Client: The target is geranyltranstransferase from Bacillota, with this sequence: MDLNIYKDKIEQWVRNYFNNKPIENKFYIEPMTYSLKVGGKRIRPILMMITYNMYSKNMDSVLPFAAAMEMIHTYSLIHDDLPCMDDDDLRRGKPTNHKVYGEAIATLAGDGLLNEAMIIMFNECLDGDIKKISYRMYYL

The starting minibinder is: DDEHEEFVDELDDPEARRLLRRLLRRIQDGASREEIAADIIELASVLAKSARAKRRHHGHHHHGRSRFADADFSLAIALVIAIAIIRMQ

Backbone model:
């Protein structure tokens, strides 16, 4: 089992997601992606994908949820590093978000990641429900 | 293997670490869906228990801290979400 395949898919999905944002949003995106890029081993999204893959071959169904989970985790770390919390200057040997962008932008970057994660998960649940309803209309 | 230990090292609870090692090994070895599902449920339960225990001892002095910063809790939630997605299909 090559876990790097899952990690690469998650990271590529996240890159594509933010790269497809309108160019006028790049100022808001940079602080969010800074902490995503500094991320670690991606254990949470990788295990989500492994779990899902035991029952389904379609990784595209779980990838958005796995990416959203990593965004939520990153949000919580940005906020935990803030001066009013743990007041950490470094995370994984790199400057924390607020050391690069300041406390106000770091706080908003964390909130932005949470918001993006919620949008992703809601959109995927709505699409999935529609597909299930369509396929279950075989009553006739 | 050494790649499994990279993931195990992120967890705090010794029992959760043992269960994760077993889960990853059994997935690699092609264990049955029933065995893997039981392993996932047990791992999630132990992770949730570990997160609750941490809150009782030291988490209170970190008011406002998100539970998603806790390694054991956030992994438990990720596994529950994966199971829910499976059931939606």
């Amino acid at each position: 089992m090559d876990l790097n395949i899952y990690k690469d898919k998650i990271e590529q999905w996240v890159r594509n997601y933010f790269n497809n944002k309108p160019i006028e949003n790049k100022f808001y995106i940079e602080p969010m992606t800074y902490s995503l890029k500094v991320g670690g081993k991606r254990i949470r999204p990788i295990l989500m994908m492994i779990t899902y893959n035991m029952y389904s071959k379609n990784m595209d169904s779980v990838l958005p949820f796995a990416a959203a989970m990593e965004m939520i985790h990153t949000y919580s770390l940005i906020h935990d590093d803030l001066p009013c919390m743990d007041d950490d200057d470094l995370r994984r040997g790199k400057p924390t978000n607020h050391k690069v962008y300041g406390e106000a932008i770091a706080t908003l970057a964390g909130d932005g990641l949470l918001n993006e994660a919620m949008i992703i998960m809601f959109n995927e649940c709505l699409d999935g429900d529609i597909k299930k309803i369509s396929y279950r209309m075989y009553y006739l | 293997d050494d790649e499994h230990e990279e993931f195990v090292d992120e967890l705090d609870d010794p029992e959760a670490r043992r269960l994760l090692r077993r889960l990853l090994r059994r997935i690699q070895d092609g264990a049955s869906r029933e065995e893997i599902a039981a392993d996932i449920i047990e791992l999630a339960s132990v992770l949730a228990k570990s997160a609750r225990a941490k809150r009782r001892h030291h988490g209170h002095h970190h008011h406002g801290r998100s539970r998603f910063a806790d390694a054991d809790f956030s992994l438990a939630i990720a596994l529950v979400i994966a199971i829910a997605i499976i059931r939606m299909q």

Consultant: All structures and binding outcomes discussed here are computed rather than measured.

Client: Evaluate Q28W/I85M: better binder, worse binder, or equivalent?

Consultant: Predicted to be equivalent, so the starting design remains the reference. Binder Trp28 rests against target Met1, which Gln28 only grazes. Met85, in helix 4, keeps isoleucine's contacts with target Tyr52 and Phe65 and also reaches Val62. The extra nonpolar contact brings no evident benefit.

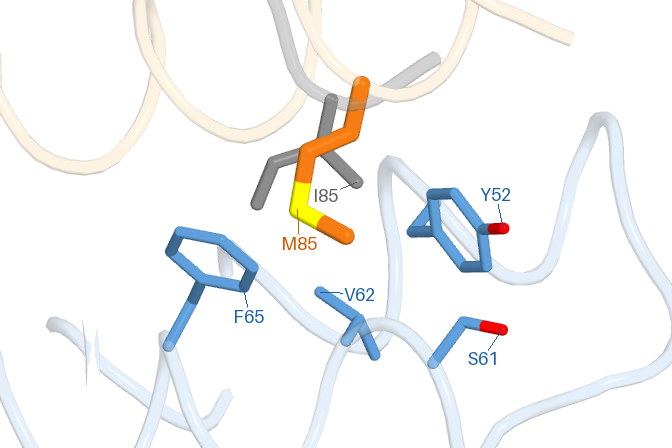
I85M near target Tyr52, Val62 and Phe65, with the old side chain gray, the new one orange and target residues blue. Throughout, dashed lines are the polar contacts of just the one model drawn; the description keeps to bonds found in a majority of the models.

Client: How does F7L/I40V change affinity for the target?

Consultant: The prediction is that it lowers it. In the reference, binder Phe7 in helix 1 lies against target Leu3, Lys41, Ile43 and Ile46, and Ile40 in helix 3 meets target Thr51. Both substitutions shrink a nonpolar side chain, but the variant cannot be placed reliably, so the cause stays open.

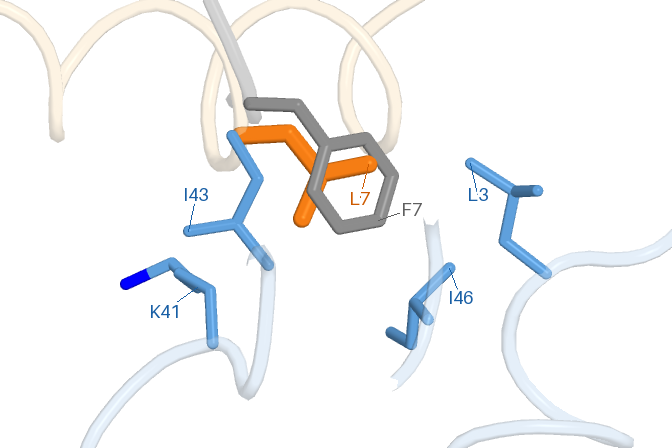
F7L beside target Leu3, Lys41, Ile43 and Ile46.

Client: In your view, is L75V/A84R a gain or a loss for binding?

Consultant: A large predicted gain, and it becomes the reference. In helix 4, Leu75 touches target Arg44 and Leu47, whereas Val75 touches Ile43 and Arg44. Binder Phe7 now reaches target Leu47, binder Leu11 meets Ile43, and binder Glu3 hydrogen-bonds to Asn4. The smaller valine may let helix 1 settle closer. Neither Ala84 nor Arg84 has a lasting target contact, though an indirect contribution remains possible.

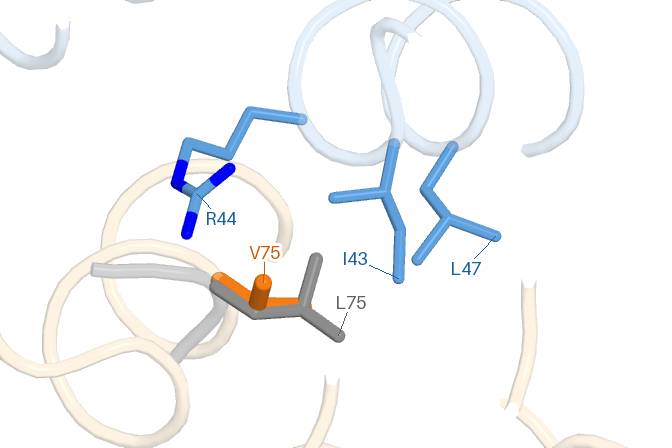
L75V beside target Ile43, Arg44 and Leu47.

Client: Can you tell me whether S74G/V75K improves or worsens binding?

Consultant: It is predicted to worsen it greatly. Binder Ser74 hydrogen-bonds to target Arg44, and Val75 sits against Arg44 and Ile43. Neither replacement holds on to the target, and the binder shifts. Glycine lacks the hydroxyl, while lysine brings positive charge near an arginine, so either could be responsible.

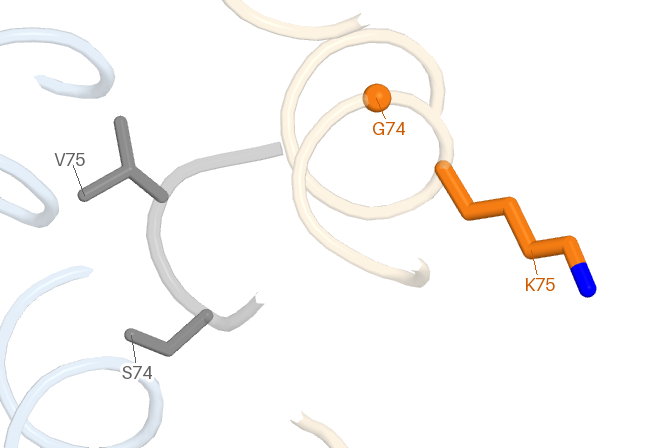
S74G/V75K, with the old binder overlaid on the new pose and no target residue close enough to draw.

Client: Following I27V/A71L, how does the binder compare with the reference?

Consultant: It is expected to bind far worse. Binder Ile27 in helix 2 contacts target Met1, and Ala71 in helix 4 just brushes target Arg44. Leucine might crowd that spot, but with no dependable model of the complex, that is only a guess.

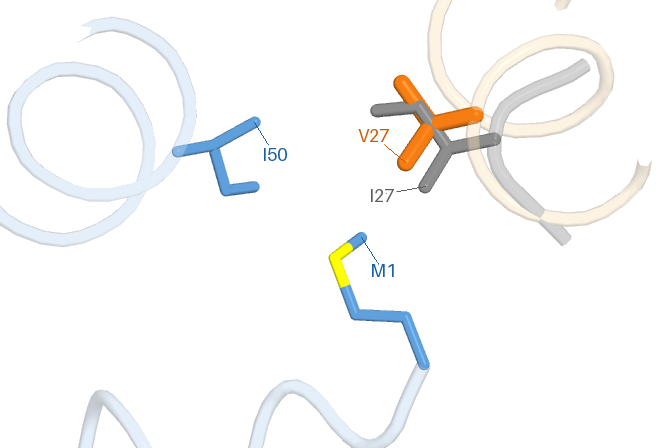
I27V near target Met1 and Ile50.

Client: Does A37F/I81M weaken the interaction with the target?

Consultant: No, the predicted interaction tightens, and this becomes the reference, retaining Val75 and Arg84. Phe37 in helix 3 meets target Met54, as alanine does. Met81 in helix 4 keeps isoleucine's partners, target Met48, Phe65 and Met69. A broader ring and a more flexible chain may fit these greasy surfaces better, though their effects cannot be separated. Binder Glu10 also gains a salt bridge to target Arg92, while binder Ile40 loses Met54 and binder Ile85 loses Val62.

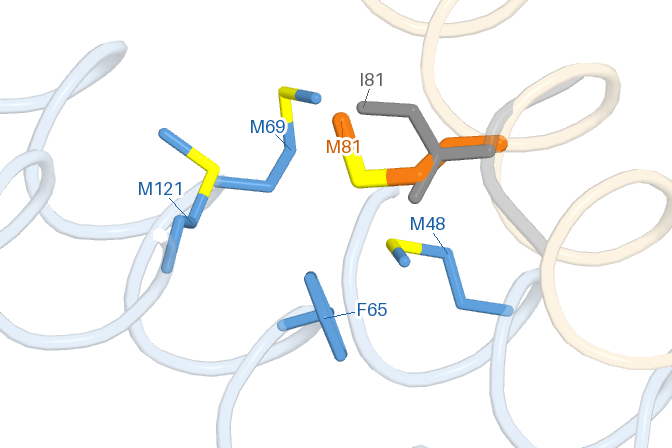
I81M among target Met48, Phe65, Met69 and Met121.

Client: Evaluate E6D/E10G: better, worse, or equivalent?

Consultant: Equivalent in the predictions, so the reference stays. In helix 1, Glu6 forms a salt bridge with target Lys41, and Glu10 forms one with target Arg92 while leaning on Lys41 and Ile43. Asp6 and Gly10 keep only glancing contacts. These bridges seem dispensable, perhaps because water competes well for the charges.

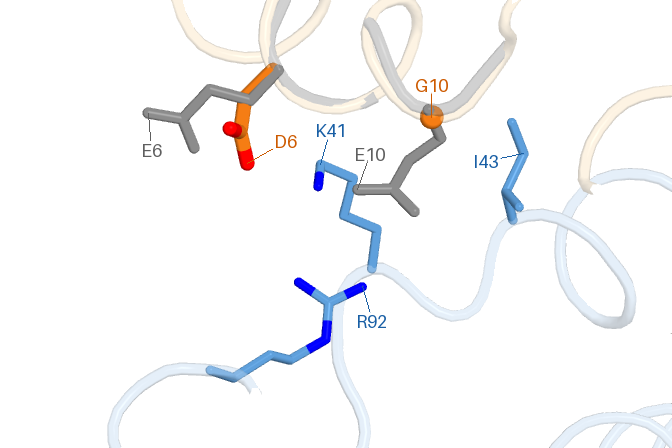
E6D/E10G near target Lys41, Ile43 and Arg92.

Client: What does F7S/A69H do to affinity?

Consultant: It lowers predicted affinity sharply. Binder Phe7 covers target Leu3, Ile43, Ile46 and Leu47, of which the small, polar serine reaches only Ile43. In the loop before helix 4, Ala69 has a backbone hydrogen bond to target Ser76; His69 loses it and lies against target Asp80. Both losses plausibly matter.

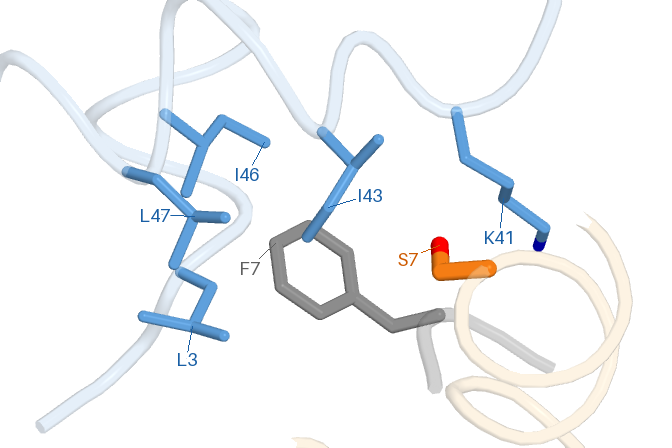
F7S beside target Leu3, Lys41, Ile43, Ile46 and Leu47.

Client: Would you call L20G/A71M a gain or a loss?

Consultant: A heavy predicted loss, with no trustworthy placement of the binder. Leu20 in helix 2 normally contacts target Leu47, and glycine removes that side chain and tends to destabilize helices. Met71 adds bulk where alanine skims target Arg44. Either could be at fault.

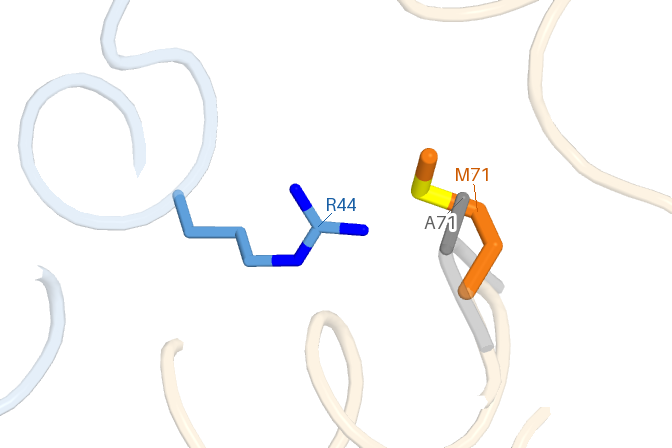
A71M beside target Arg44.

Client: Does E10M/A78Y improve or worsen binding?

Consultant: It worsens modelled binding considerably. Binder Met10 retains target Ile43 but gives up Lys41 and the Arg92 bridge. Ala78 in helix 4 sits against target Arg44 and Met48; Tyr78 adds Pro45 and Met69, with hydrogen bonds to Glu70 and the nearby backbone. Meanwhile, binder His4 and Leu11 lose their contacts. Since glycine is tolerated at binder position 10, I suspect the bulky tyrosine disturbs the overall fit despite its new bonds.

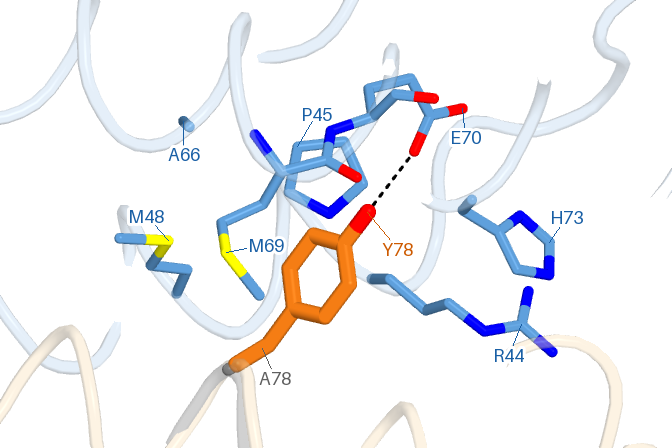
A78Y among target Arg44, Pro45, Met48, Met69 and Glu70.

Client: After F37Y/A71W, how does binding compare with the reference?

Consultant: It is predicted to be much worse, and no reliable complex emerges. Tyr37 adds a hydroxyl to the binder ring that meets target Met54, and Trp71 puts a large ring system near target Arg44. Leucine, methionine and tryptophan at binder position 71 all accompany this result, which suggests limited room, although each comes with a second substitution.

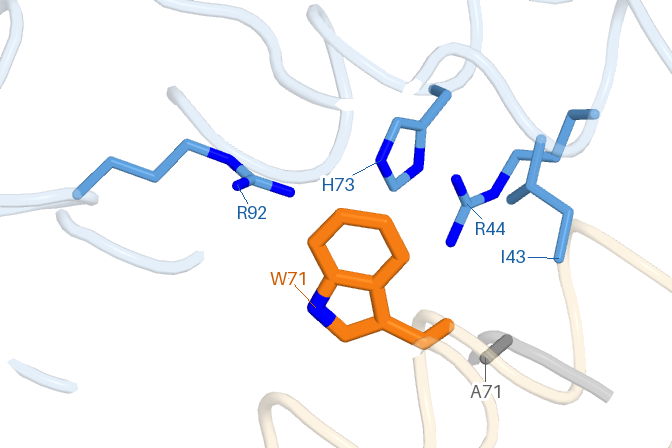
A71W near target Ile43, Arg44, His73 and Arg92.

Client: Does Q28M/F68M weaken the interaction?

Consultant: No, the computed interaction is essentially unaffected, and the reference stands. Binder Met28 trades glutamine's hydrogen bond to the backbone of target Met1 for nonpolar contact. In the loop, Met68 loses phenylalanine's contact with target Met69 but keeps Ile72 and the backbone hydrogen bonds to His73 and Ser76. An aromatic ring appears unnecessary here.

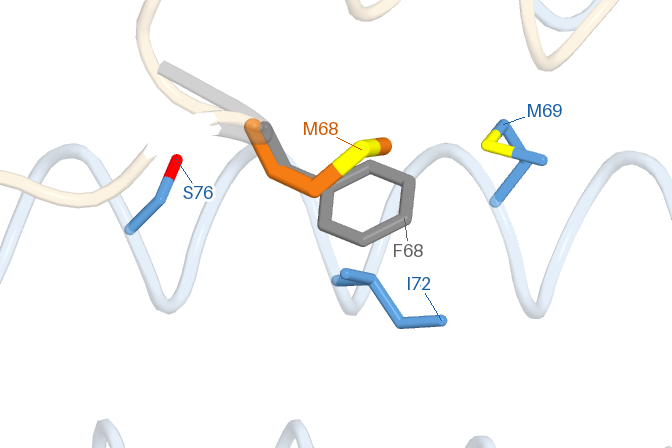
F68M beside target Met69, Ile72 and Ser76.

Client: Evaluate A69D/L79H: better, worse, or equivalent?

Consultant: A far worse binder by prediction. Binder Asp69 loses alanine's backbone bond to target Ser76. His79 in helix 4 leaves leucine's partner, target Leu47, and meets Met137 in a different binding arrangement. An acid near target Asp80 and a polar ring facing Leu47 could each disfavor the original one.

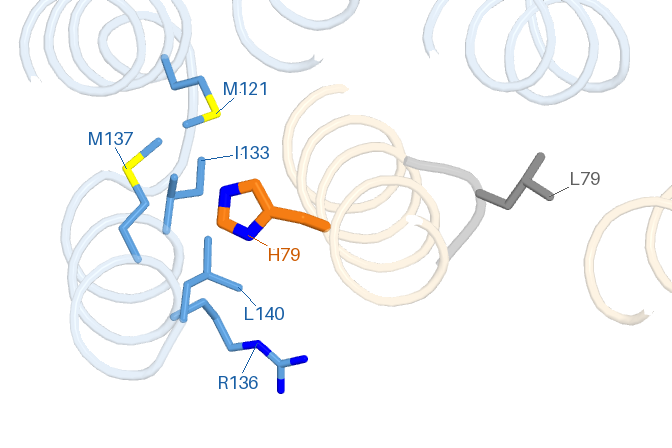
L79H near target Met121, Ile133 and Met137, with the old binder overlaid on the new pose.

Client: How does H4I/F7L change affinity?

Consultant: It leaves predicted affinity about unchanged, so neither substitution is kept. Binder Ile4 loses histidine's hydrogen bond to the backbone of target Met1 and only grazes Leu3. Leu7 retains target Leu3, Ile43 and Ile46, exchanging Leu47 for Lys41. Leucine can apparently serve here, so the earlier F7L/I40V loss may reflect Val40 or the different background.

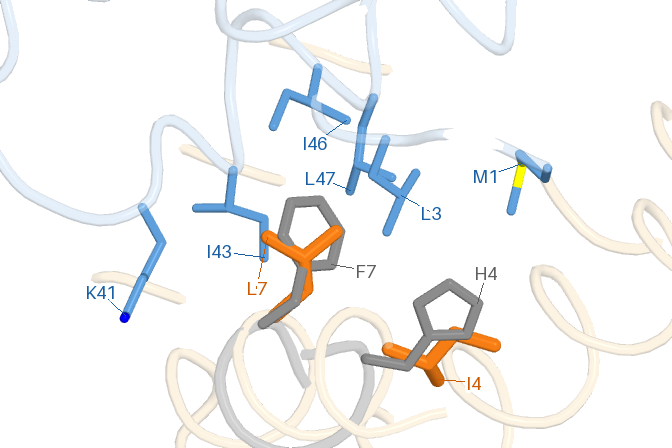
H4I/F7L near target Met1, Leu3, Lys41, Ile43, Ile46 and Leu47.

Client: Is I27Y/I83N a gain or a loss, in your view?

Consultant: A large loss in the predictions. Binder Tyr27 keeps isoleucine's contact with target Met1, adds Ile50 and Met54, and hydrogen-bonds to Asn53. Asn83 loses isoleucine's faint contact with target Thr51. Elsewhere, binder Phe7 leaves target Leu47 and binder Leu11 leaves Ile43. The tyrosine may displace its neighbors, or asparagine may unsettle helix 4; the contacts do not decide it.

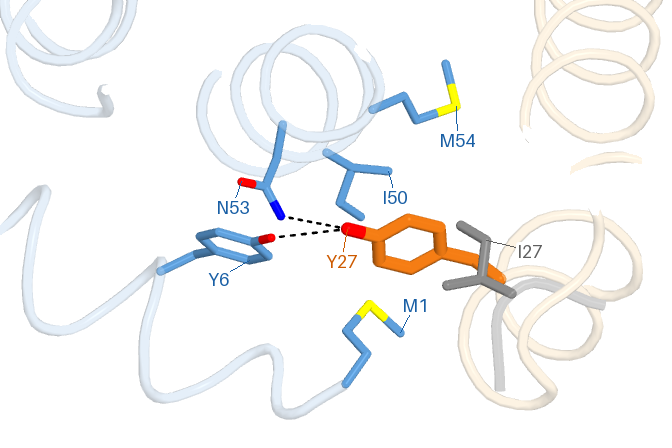
I27Y among target Met1, Ile50, Asn53 and Met54.

Client: Can you tell me whether R33Q/F68D improves or worsens binding?

Consultant: It worsens it, according to the predictions. Gln33 in helix 3 scarcely reaches target Met54, which arginine lies against. Asp68 loses all of phenylalanine's contacts, including the backbone bonds, and binder Arg65 loses its bridge to target Asp80. Given that methionine is tolerated, position 68 probably needs a nonpolar side chain to seat the loop, though Gln33 may contribute.

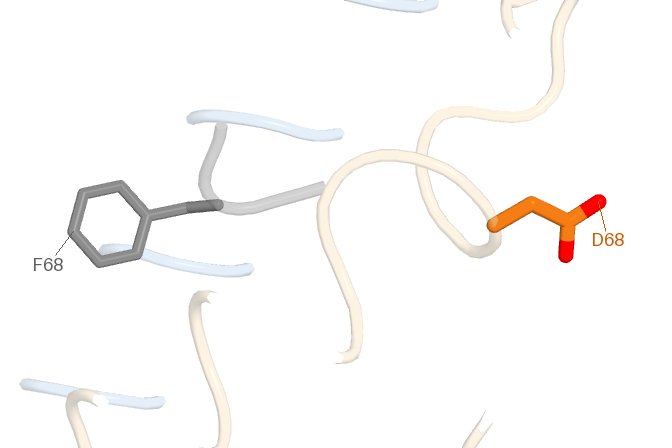
F68D, with the old binder overlaid on the new pose and no target residue close enough to draw.

Client: Following L79T/I85L, how does the binder compare with the reference?

Consultant: It is expected to bind far worse. The binder shifts, with Thr79 losing leucine's contact with target Leu47, and Leu85 losing isoleucine's with target Tyr52 and Phe65. Position 85 accepts methionine in the starting design, so I lean toward the shorter, more polar threonine as the cause, without being able to isolate it.

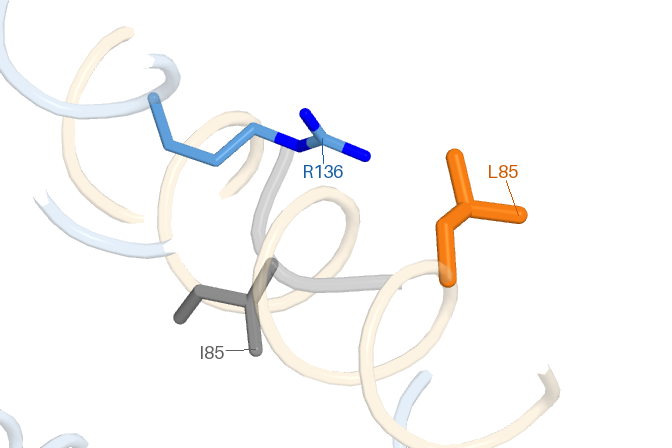
I85L near target Arg136, with the old binder overlaid on the new pose.

Client: Does E3Y/A78L weaken the interaction?

Consultant: Yes, the modelled interaction weakens greatly. Binder Glu3 hardly reaches target Leu3, whereas Tyr3 hydrogen-bonds to the backbone of target Met1. But Leu78 loses alanine's contacts with target Arg44 and Met48, and the binder moves. Together with the tyrosine result at position 78, this suggests a close fit that favors a small residue.

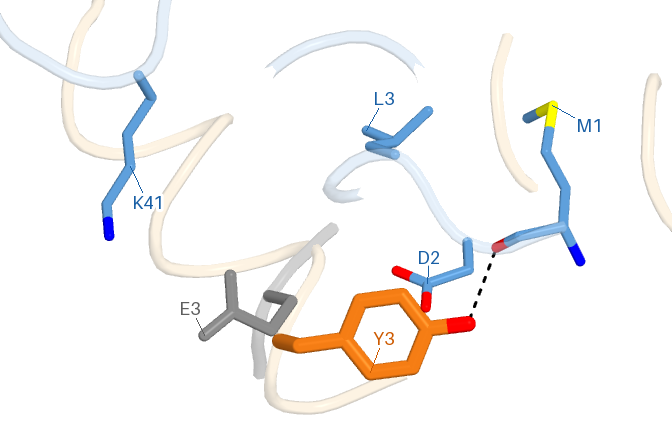
E3Y near target Met1, Asp2, Leu3 and Lys41.

Client: Evaluate S66Q/V75Q: better, worse, or equivalent?

Consultant: Predicted to be far worse. In the loop, Gln66 loses serine's light contact with target Tyr75 and Ser76. Binder Gln75 loses valine's hold on target Ile43 and Arg44, and the binder shifts. As with lysine, a long polar side chain seems ill suited to valine's place, though Gln66 may share the blame.

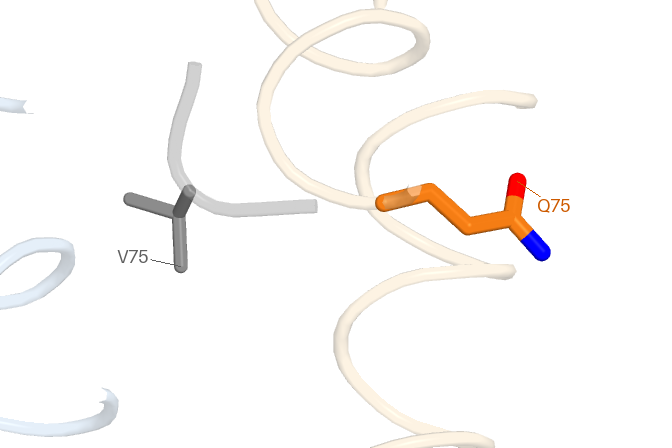
V75Q, with the old binder overlaid on the new pose and no target residue close enough to draw.

Client: Which design is best overall?

Consultant: The one carrying A37F/L75V/I81M/A84R, predicted to bind far better than the start, with a confidently modelled interface: DDEHEEFVDELDDPEARRLLRRLLRRIQDGASREEIFADIIELASVLAKSARAKRRHHGHHHHGRSRFADADFSVAIALVMAIRIIRMQ

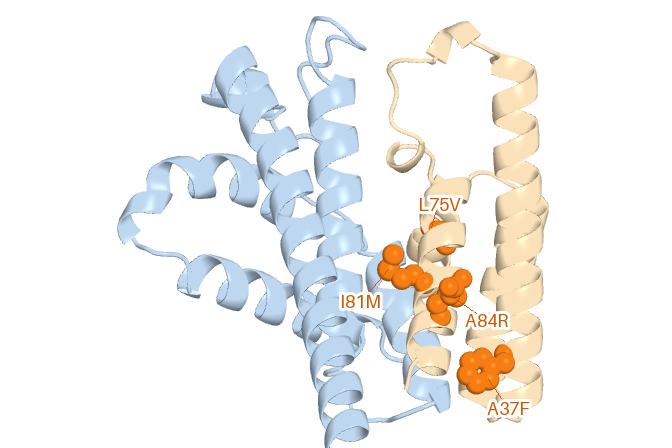
The final complex, with the target pale blue, the binder pale orange and side chains that differ from the start as orange spheres.

Client: What does this target want from a binder?

Consultant: The predictions favor nonpolar coverage of the target surface from Ile43 to Tyr55, extending to Phe65 and Met69. Binder helix 4 carries much of it, with compact valine at 75, small alanine at 78, leucine at 79, methionine at 81, and nonpolar Ala82, Ile85 and Ile86. Binder Ser74 supplies a hydrogen bond to target Arg44.

Around that helix, they favor phenylalanine or leucine at binder position 7, Leu20 against target Leu47, and Phe37 against target Met54. In the loop, phenylalanine or methionine at 68, followed by Ala69, supports backbone bonds to target His73 and Ser76. The salt bridges from binder positions 6 and 10 look optional.

They disfavor bulk at binder positions 71 and 78, and polar replacements at 7, 68, 75 and 79, although all of this is inferred from paired substitutions. New contacts appear to be worth little when they come at the cost of the existing fit.